Q: What is the target?

A: It is a helix-turn-helix transcriptional regulator from Clostridioides difficile.

Q: Here is the target sequence: NGYKRQHVLYAWRNNMEYKKQLFVDIGKRLKICRNELNLTQEEFAEILGISLTYYGQIERGMNGPSLEKILLLYLKLNIDPTYLITGKVFYNLDVDVLLENCQSDKKHAFEQLIKNAINLLK

And here is the starting design, a 70-residue minibinder: GKSKREAVKAPLEEFKRAVQNGDVIDVSQLKQLHSILLQLLQAAADSDDDDDDLFNDVLDVVAAYNYVNN

The two are predicted to dock like this:
């Protein structure tokens, strides 16, 4: 298994076909993010400083976004670069921060919800 | 700058070795990748034109990982 995966990694460095699938996946994630923001392709293209046609190519996976474009997406739209590139999401749920933002009359109920969730894992 | 670019090289090589060994990307490796991307983004904000090679390395490694594990 290790030799097979090393061989695939070497072949990938010399073959653009595998990178094409990554660009397709990035484009799909961009479309998801754009739809959640209720923005058009034209509005995304304007934010990125590129043509509508070129942005459409990125969404279809024909091109990948540059590092500069990923920076603009992060700074202006809070789109996570790790999600775009990998599809993985950090679920960084900070209970202490949530409790600090919780109304004081609801803190006990929220704490009971957390205790109940922990008990489900036993 | 140039020191930010140099700072990501060792973590990127460590990430590359993990992918080559066939490791599943776990939470610690995802945090490492996230840190690499944030440092590359910081370097791009400083108008460092040399970051494209490192970013392409990240894309190549992620693409290879996805192919092996998907």
């Amino acid at each position: 298994n290790g030799y097979k995966r090393q061989h695939v990694l070497y072949a990938w460095r010399n073959n653009m076909e595998y990178k094409k699938q990554l660009f397709v996946d990035i484009g799909k994630r961009l479309k998801i993010c754009r739809n959640e923001l209720n923005l058009t392709q034209e509005e995304f293209a304007e934010i990125l400083g590129i043509s509508l046609t070129y942005y459409g190519q990125i969404e279809r996976g024909m091109n990948g976004p540059s590092l500069e474009k990923i920076l603009l997406l992060y700074l202006k739209l809070n789109i996570d670069p790790t999600y775009l590139i990998t599809g993985k999401v950090f679920y960084n749920l900070d209970v202490d921060v949530l409790l600090e933002n919780c109304q004081s009359d609801k803190k006990h109920a929220f704490e009971q919800l957390i205790k109940n969730a922990i008990n489900l894992l036993k | 700058g140039k020191s930010k670019r140099e700072a990501v090289k060792a973590p990127l090589e460590e990430f590359k070795r993990a992918v080559q060994n066939g490791d599943v990307i776990d939470v610690s490796q995802l945090k490492q990748l996230h840190s690499i991307l944030l440092q590359l983004l910081q370097a791009a904000a400083d108008s460092d034109d040399d970051d494209d090679d490192l970013f392409n390395d990240v894309l190549d490694v992620v693409a290879a990982y996805n192919y092996v594990n998907n």

Where is the site?

A: The binder's second and third helices cover a largely hydrophobic surface that includes target L22, L67, I70, L71 and I85. None of these binders has been made or assayed, so all structures and outcomes are predictions.

Q: The starting design is our first baseline. Up, down or flat: how does K16->F/L40->A/A63->E affect binding?

A: Sharply down, in the prediction, with no reliable pose. Binder L40 normally touches target L67, and binder A63 meets target Y18 and L22. Trimming one contact and crowding the other with a charge could both hurt.

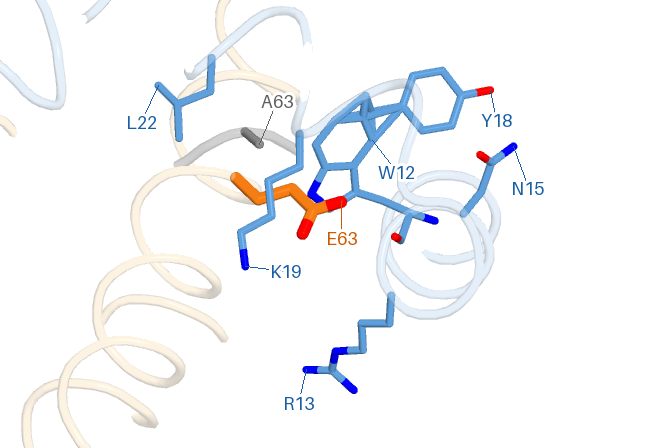
A63->E overlaid on the earlier pose, with the old side chain gray, the new one orange, and target residues including Y18 and L22 blue. Dashes in these pictures mark polar contacts in a single prediction; the text counts only contacts that most of the models share.

Q: Does D23->E/A45->S/L59->G hurt or help?

A: It is predicted to hurt badly, leaving no clear placement. On helix 3, binder L59 rests against target K19, L22 and I85. Glycine removes that side chain and may loosen the helix, though its effect is not isolated.

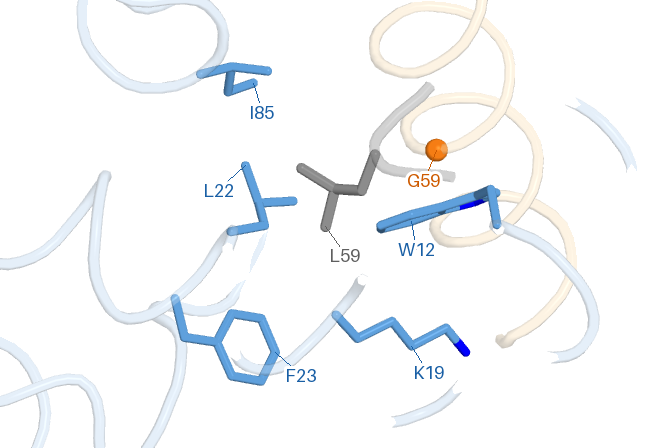
L59->G near target K19, L22 and I85.

Q: Would A44->K strengthen the grip?

A: Yes, predicted binding strengthens, and this becomes the baseline. On helix 2, alanine reaches only target L67, while lysine also reaches E68 and L71. Its long stem probably covers the leucines while its charge complements the glutamate.

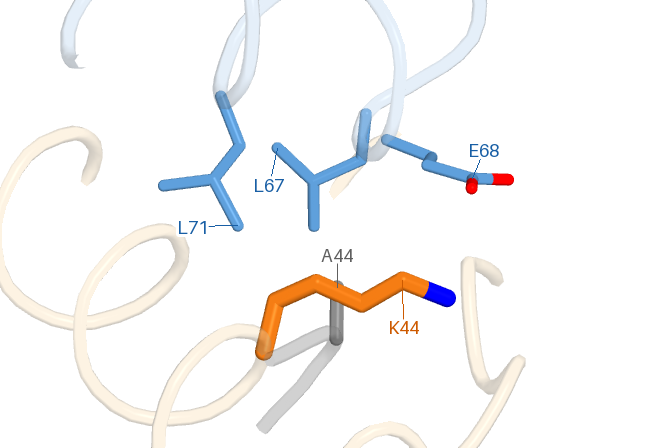
A44->K beside target L67, E68 and L71.

Q: How would binding shift with L33->H/F55->W/Y67->I?

A: It would likely weaken greatly, and no dependable pose emerges. Binder F55, on helix 3, fits against target L67, I70 and I85. Tryptophan may be too bulky there, but the other substitutions could contribute.

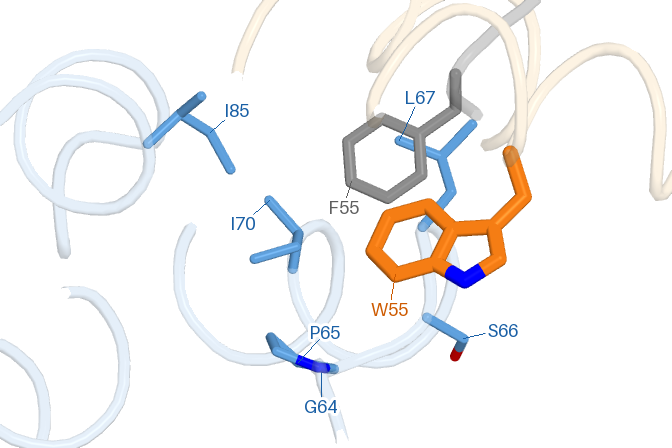
F55->W overlaid on the earlier pose, near target L67, I70 and I85.

Q: Should I expect K16->D/A45->R/L59->R to leave binding intact or change it?

A: Expect a large change for the worse, with placement uncertain. The original residues touch target W12, L71 and the L22/I85 patch, respectively. Putting charged arginines against hydrophobic surface is a plausible cause.

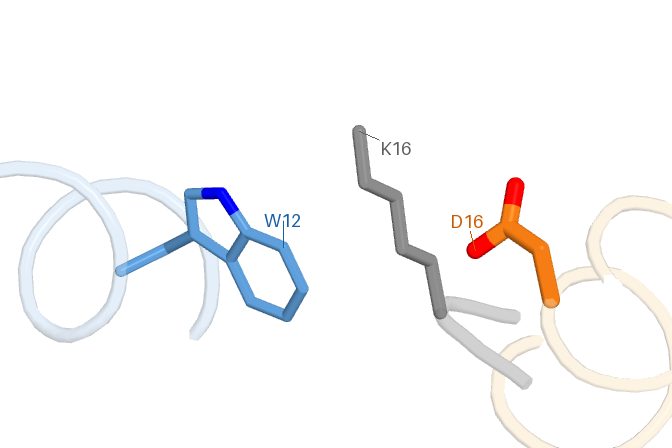
K16->D overlaid on the earlier pose, beside target W12.

Q: Following A63->G, how does the binder compare with the baseline?

A: It is predicted to bind comparably, so the baseline stays. Glycine only grazes target Y18 and L22, suggesting that alanine's packing there adds little.

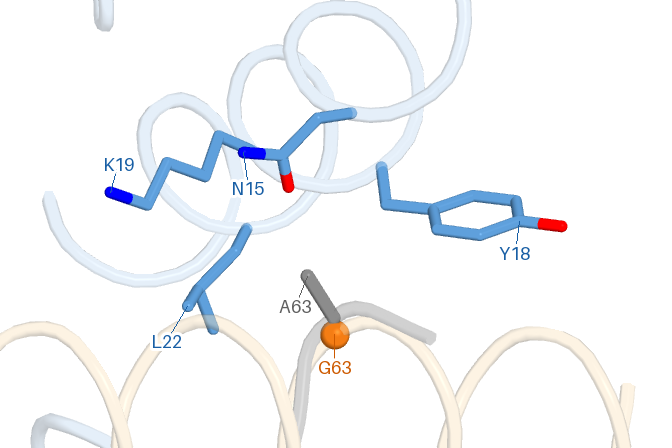
A63->G near target Y18 and L22.

Q: Up, down or flat for L41->F/A45->R/F55->I?

A: Far down, as computed, without a trustworthy pose. Binder L41, on helix 2, nestles among target L67, I70, L71, Y74 and P81, sharing part of that surface with binder F55. Reshaping both may spoil the fit.

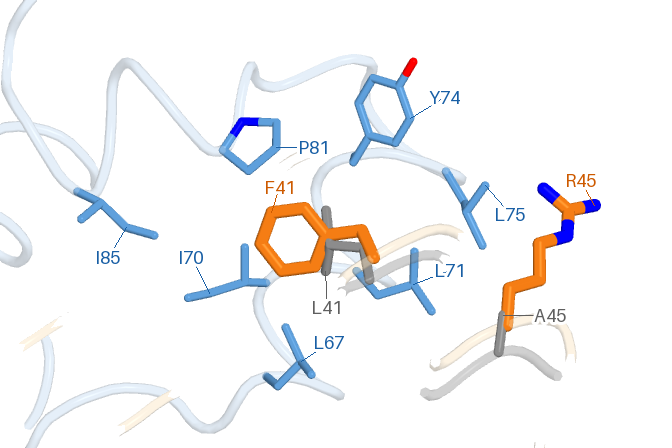
L41->F/A45->R near target L67, L71 and Y74.

Q: Does N21->A/A63->G/Y67->F help or hurt?

A: It helps in the prediction, and all three substitutions enter the baseline. The contacts do not explain why: binder position 21 has no stable contact, position 63 loses packing, and either ring at 67 meets target Y18.

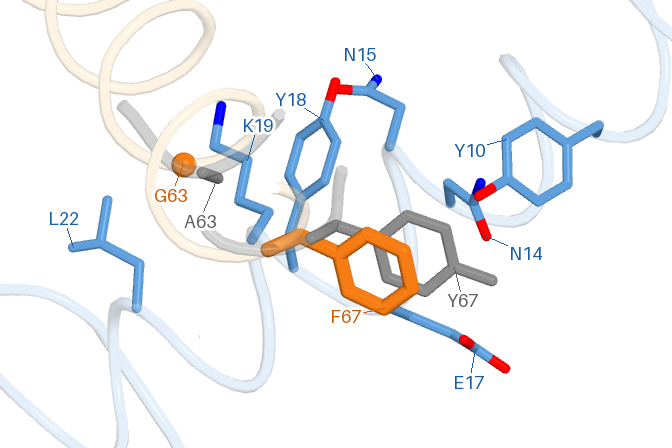
Y67->F/A63->G near target Y18 and L22.

Q: Would D51->L/N66->D/F67->Y tighten the grip?

A: Yes, modelled binding improves, making this the baseline. Binder L51 gains a hydrophobic contact with target L67 that aspartate lacked. Binder position 66 loses its glancing contacts, and the restored loop tyrosine lies against target T86 and K88 instead of Y18. This round cannot apportion the credit.

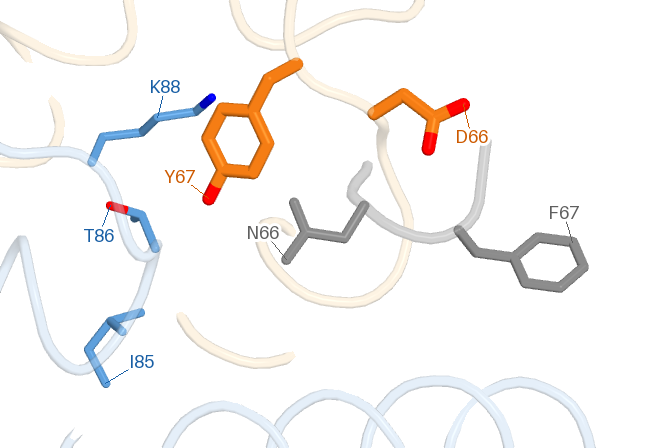
F67->Y/N66->D near target T86 and K88, with the old binder overlaid on the new pose.

Q: How would binding shift with L40->M/L41->F/F55->V?

A: It would likely weaken a great deal. Valine keeps target L67 but loses I70 and I85, probably because it is too short. The binder also moves, and its H34 loses a hydrogen bond to target T82.

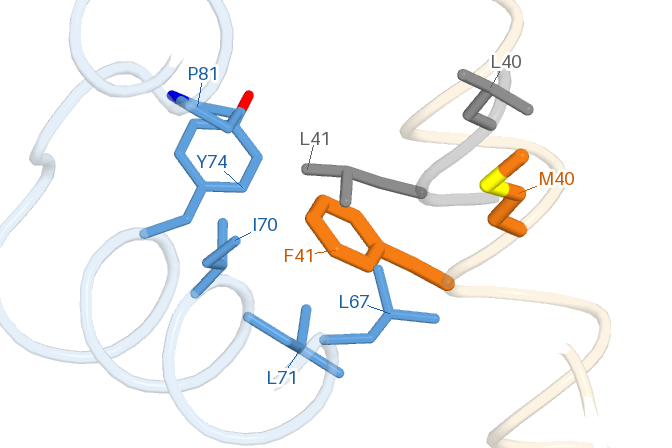
L41->F/L40->M near target L67, I70 and L71.

Q: Would L59->K leave binding intact or change it?

A: The predicted change is for the worse. Lysine retains target L22 but loses K19 and I85 as the pose moves. Its charge probably suits neither the hydrophobic patch nor the nearby target lysine.

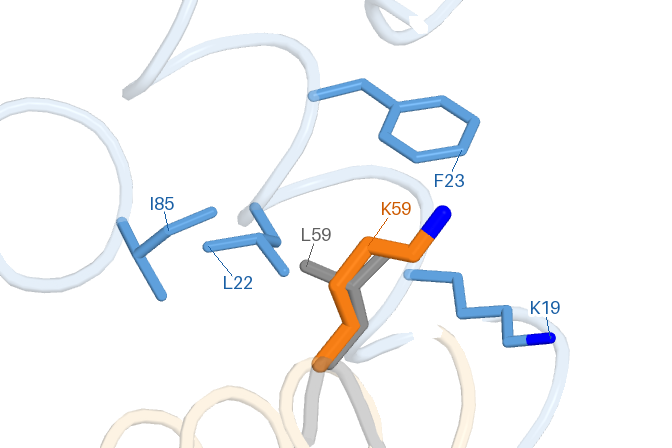
L59->K near target K19, L22 and I85.

Q: After L33->A/L41->K/L59->A, how does binding compare with the baseline?

A: It is computed to be far worse, with no settled pose. Binder position 41 brings a charge to the hydrophobic surface around target I70, while 59 loses bulk facing target L22 and I85. Either could be costly.

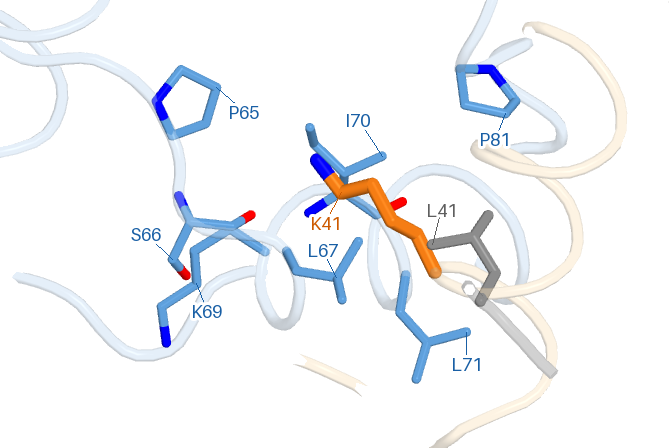
L41->K overlaid on the earlier pose, near target L67, I70 and L71.

Q: Up, down or flat with L30->F/L33->A/L59->P?

A: Steeply down, by prediction, and the binder cannot be placed reliably. Proline may disrupt helix 3 as well as remove leucine's packing. Enlarging binder L30 could also disturb its fit against target T86 and K88.

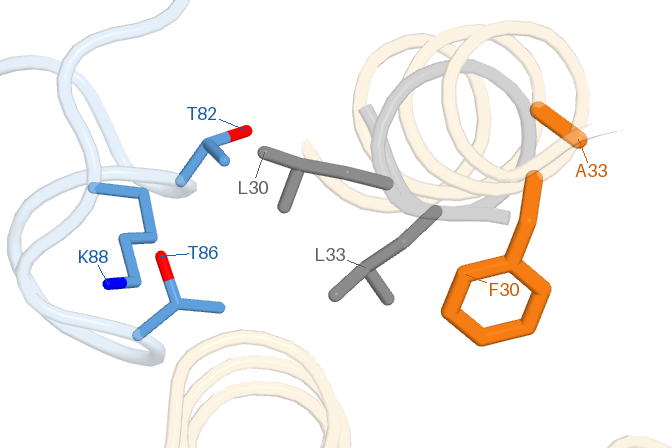
L30->F/L33->A overlaid on the earlier pose, near target T82, T86 and K88.

Q: Does H34->Y/L41->F/D60->N hurt or help?

A: It is expected to hurt severely, with no credible pose. Besides enlarging binder L41, it replaces the histidine that hydrogen-bonds to target T82 and the aspartate that forms a salt bridge with target K19. Their separate costs are unknown.

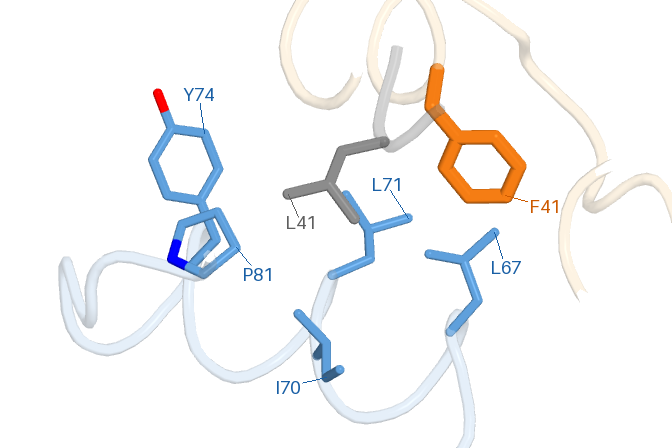
L41->F overlaid on the earlier pose, near target I70, Y74 and P81.

Q: Would A7->L/K44->A/L51->D strengthen the hold?

A: No, the predicted hold is much weaker. Binder position 44 gives up target E68 and L71, and 51 now only brushes target L67. Binder position 7 stays off the interface, so the two reversions are the likelier cause.

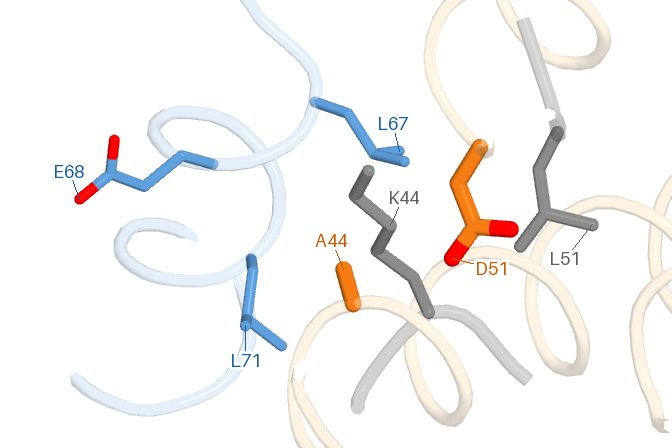
K44->A/L51->D beside target L67, E68 and L71.

Q: How would binding respond to L41->M/F55->I/Y67->L?

A: It would probably weaken markedly. The binder repositions, with methionine losing target L67 and I70, isoleucine losing target I70 and I85, and leucine trading target T86 and K88 for Y18. Shape apparently matters as well as hydrophobicity.

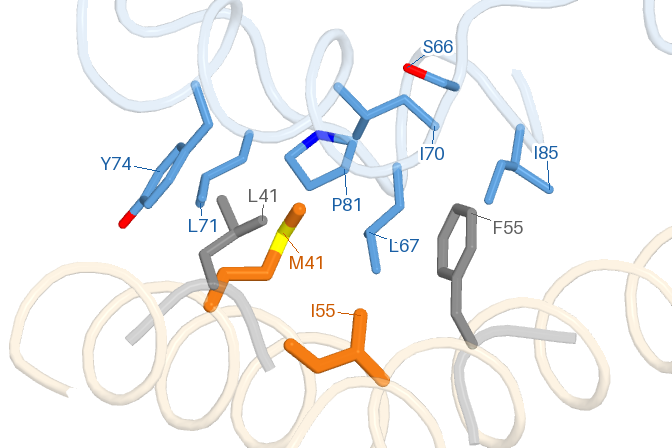
L41->M/F55->I near target L67, I70 and I85.

Q: Should I expect F55->L to preserve binding or change it?

A: Expect it to stay about the same, so the baseline stands. Leucine keeps target L67 and I70, losing I85 but adding S66. Unlike valine and isoleucine in the shifted poses, it still reaches target I70, which may explain the tolerance.

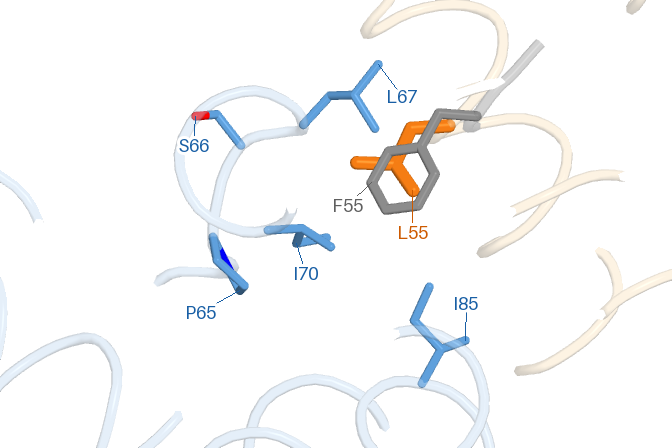
F55->L near target S66, L67 and I70.

Q: Which design is best overall?

A: The one carrying N21->A/A44->K/D51->L/A63->G/N66->D, with binder position 67 back at tyrosine. It has a confidently modelled interface and is predicted to bind far better than the start.

Its sequence is: GKSKREAVKAPLEEFKRAVQAGDVIDVSQLKQLHSILLQLLQAKADSDDDLDDLFNDVLDVVGAYDYVNN

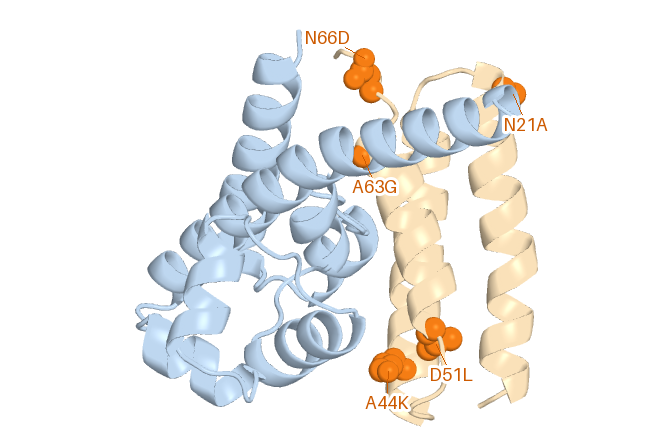
The final complex, with the target pale blue, the binder pale orange, and side chains that differ from the start as orange spheres.

Q: What does this target want from a binder?

A: The predictions favor a closely fitted hydrophobic face, with leucines at binder positions 41 and 59 and phenylalanine or leucine at 55. They also favor lysine at 44 beside target E68 and, less certainly, leucine at 51 against target L67. The best design retains binder H34 and D60 as polar partners for target T82 and K19, and a small residue suffices at binder position 63.

The predictions argue against charge at binder position 59. From combined substitutions only, they also discourage glycine, alanine or proline there, replacing binder L41, and putting valine, isoleucine or tryptophan at 55.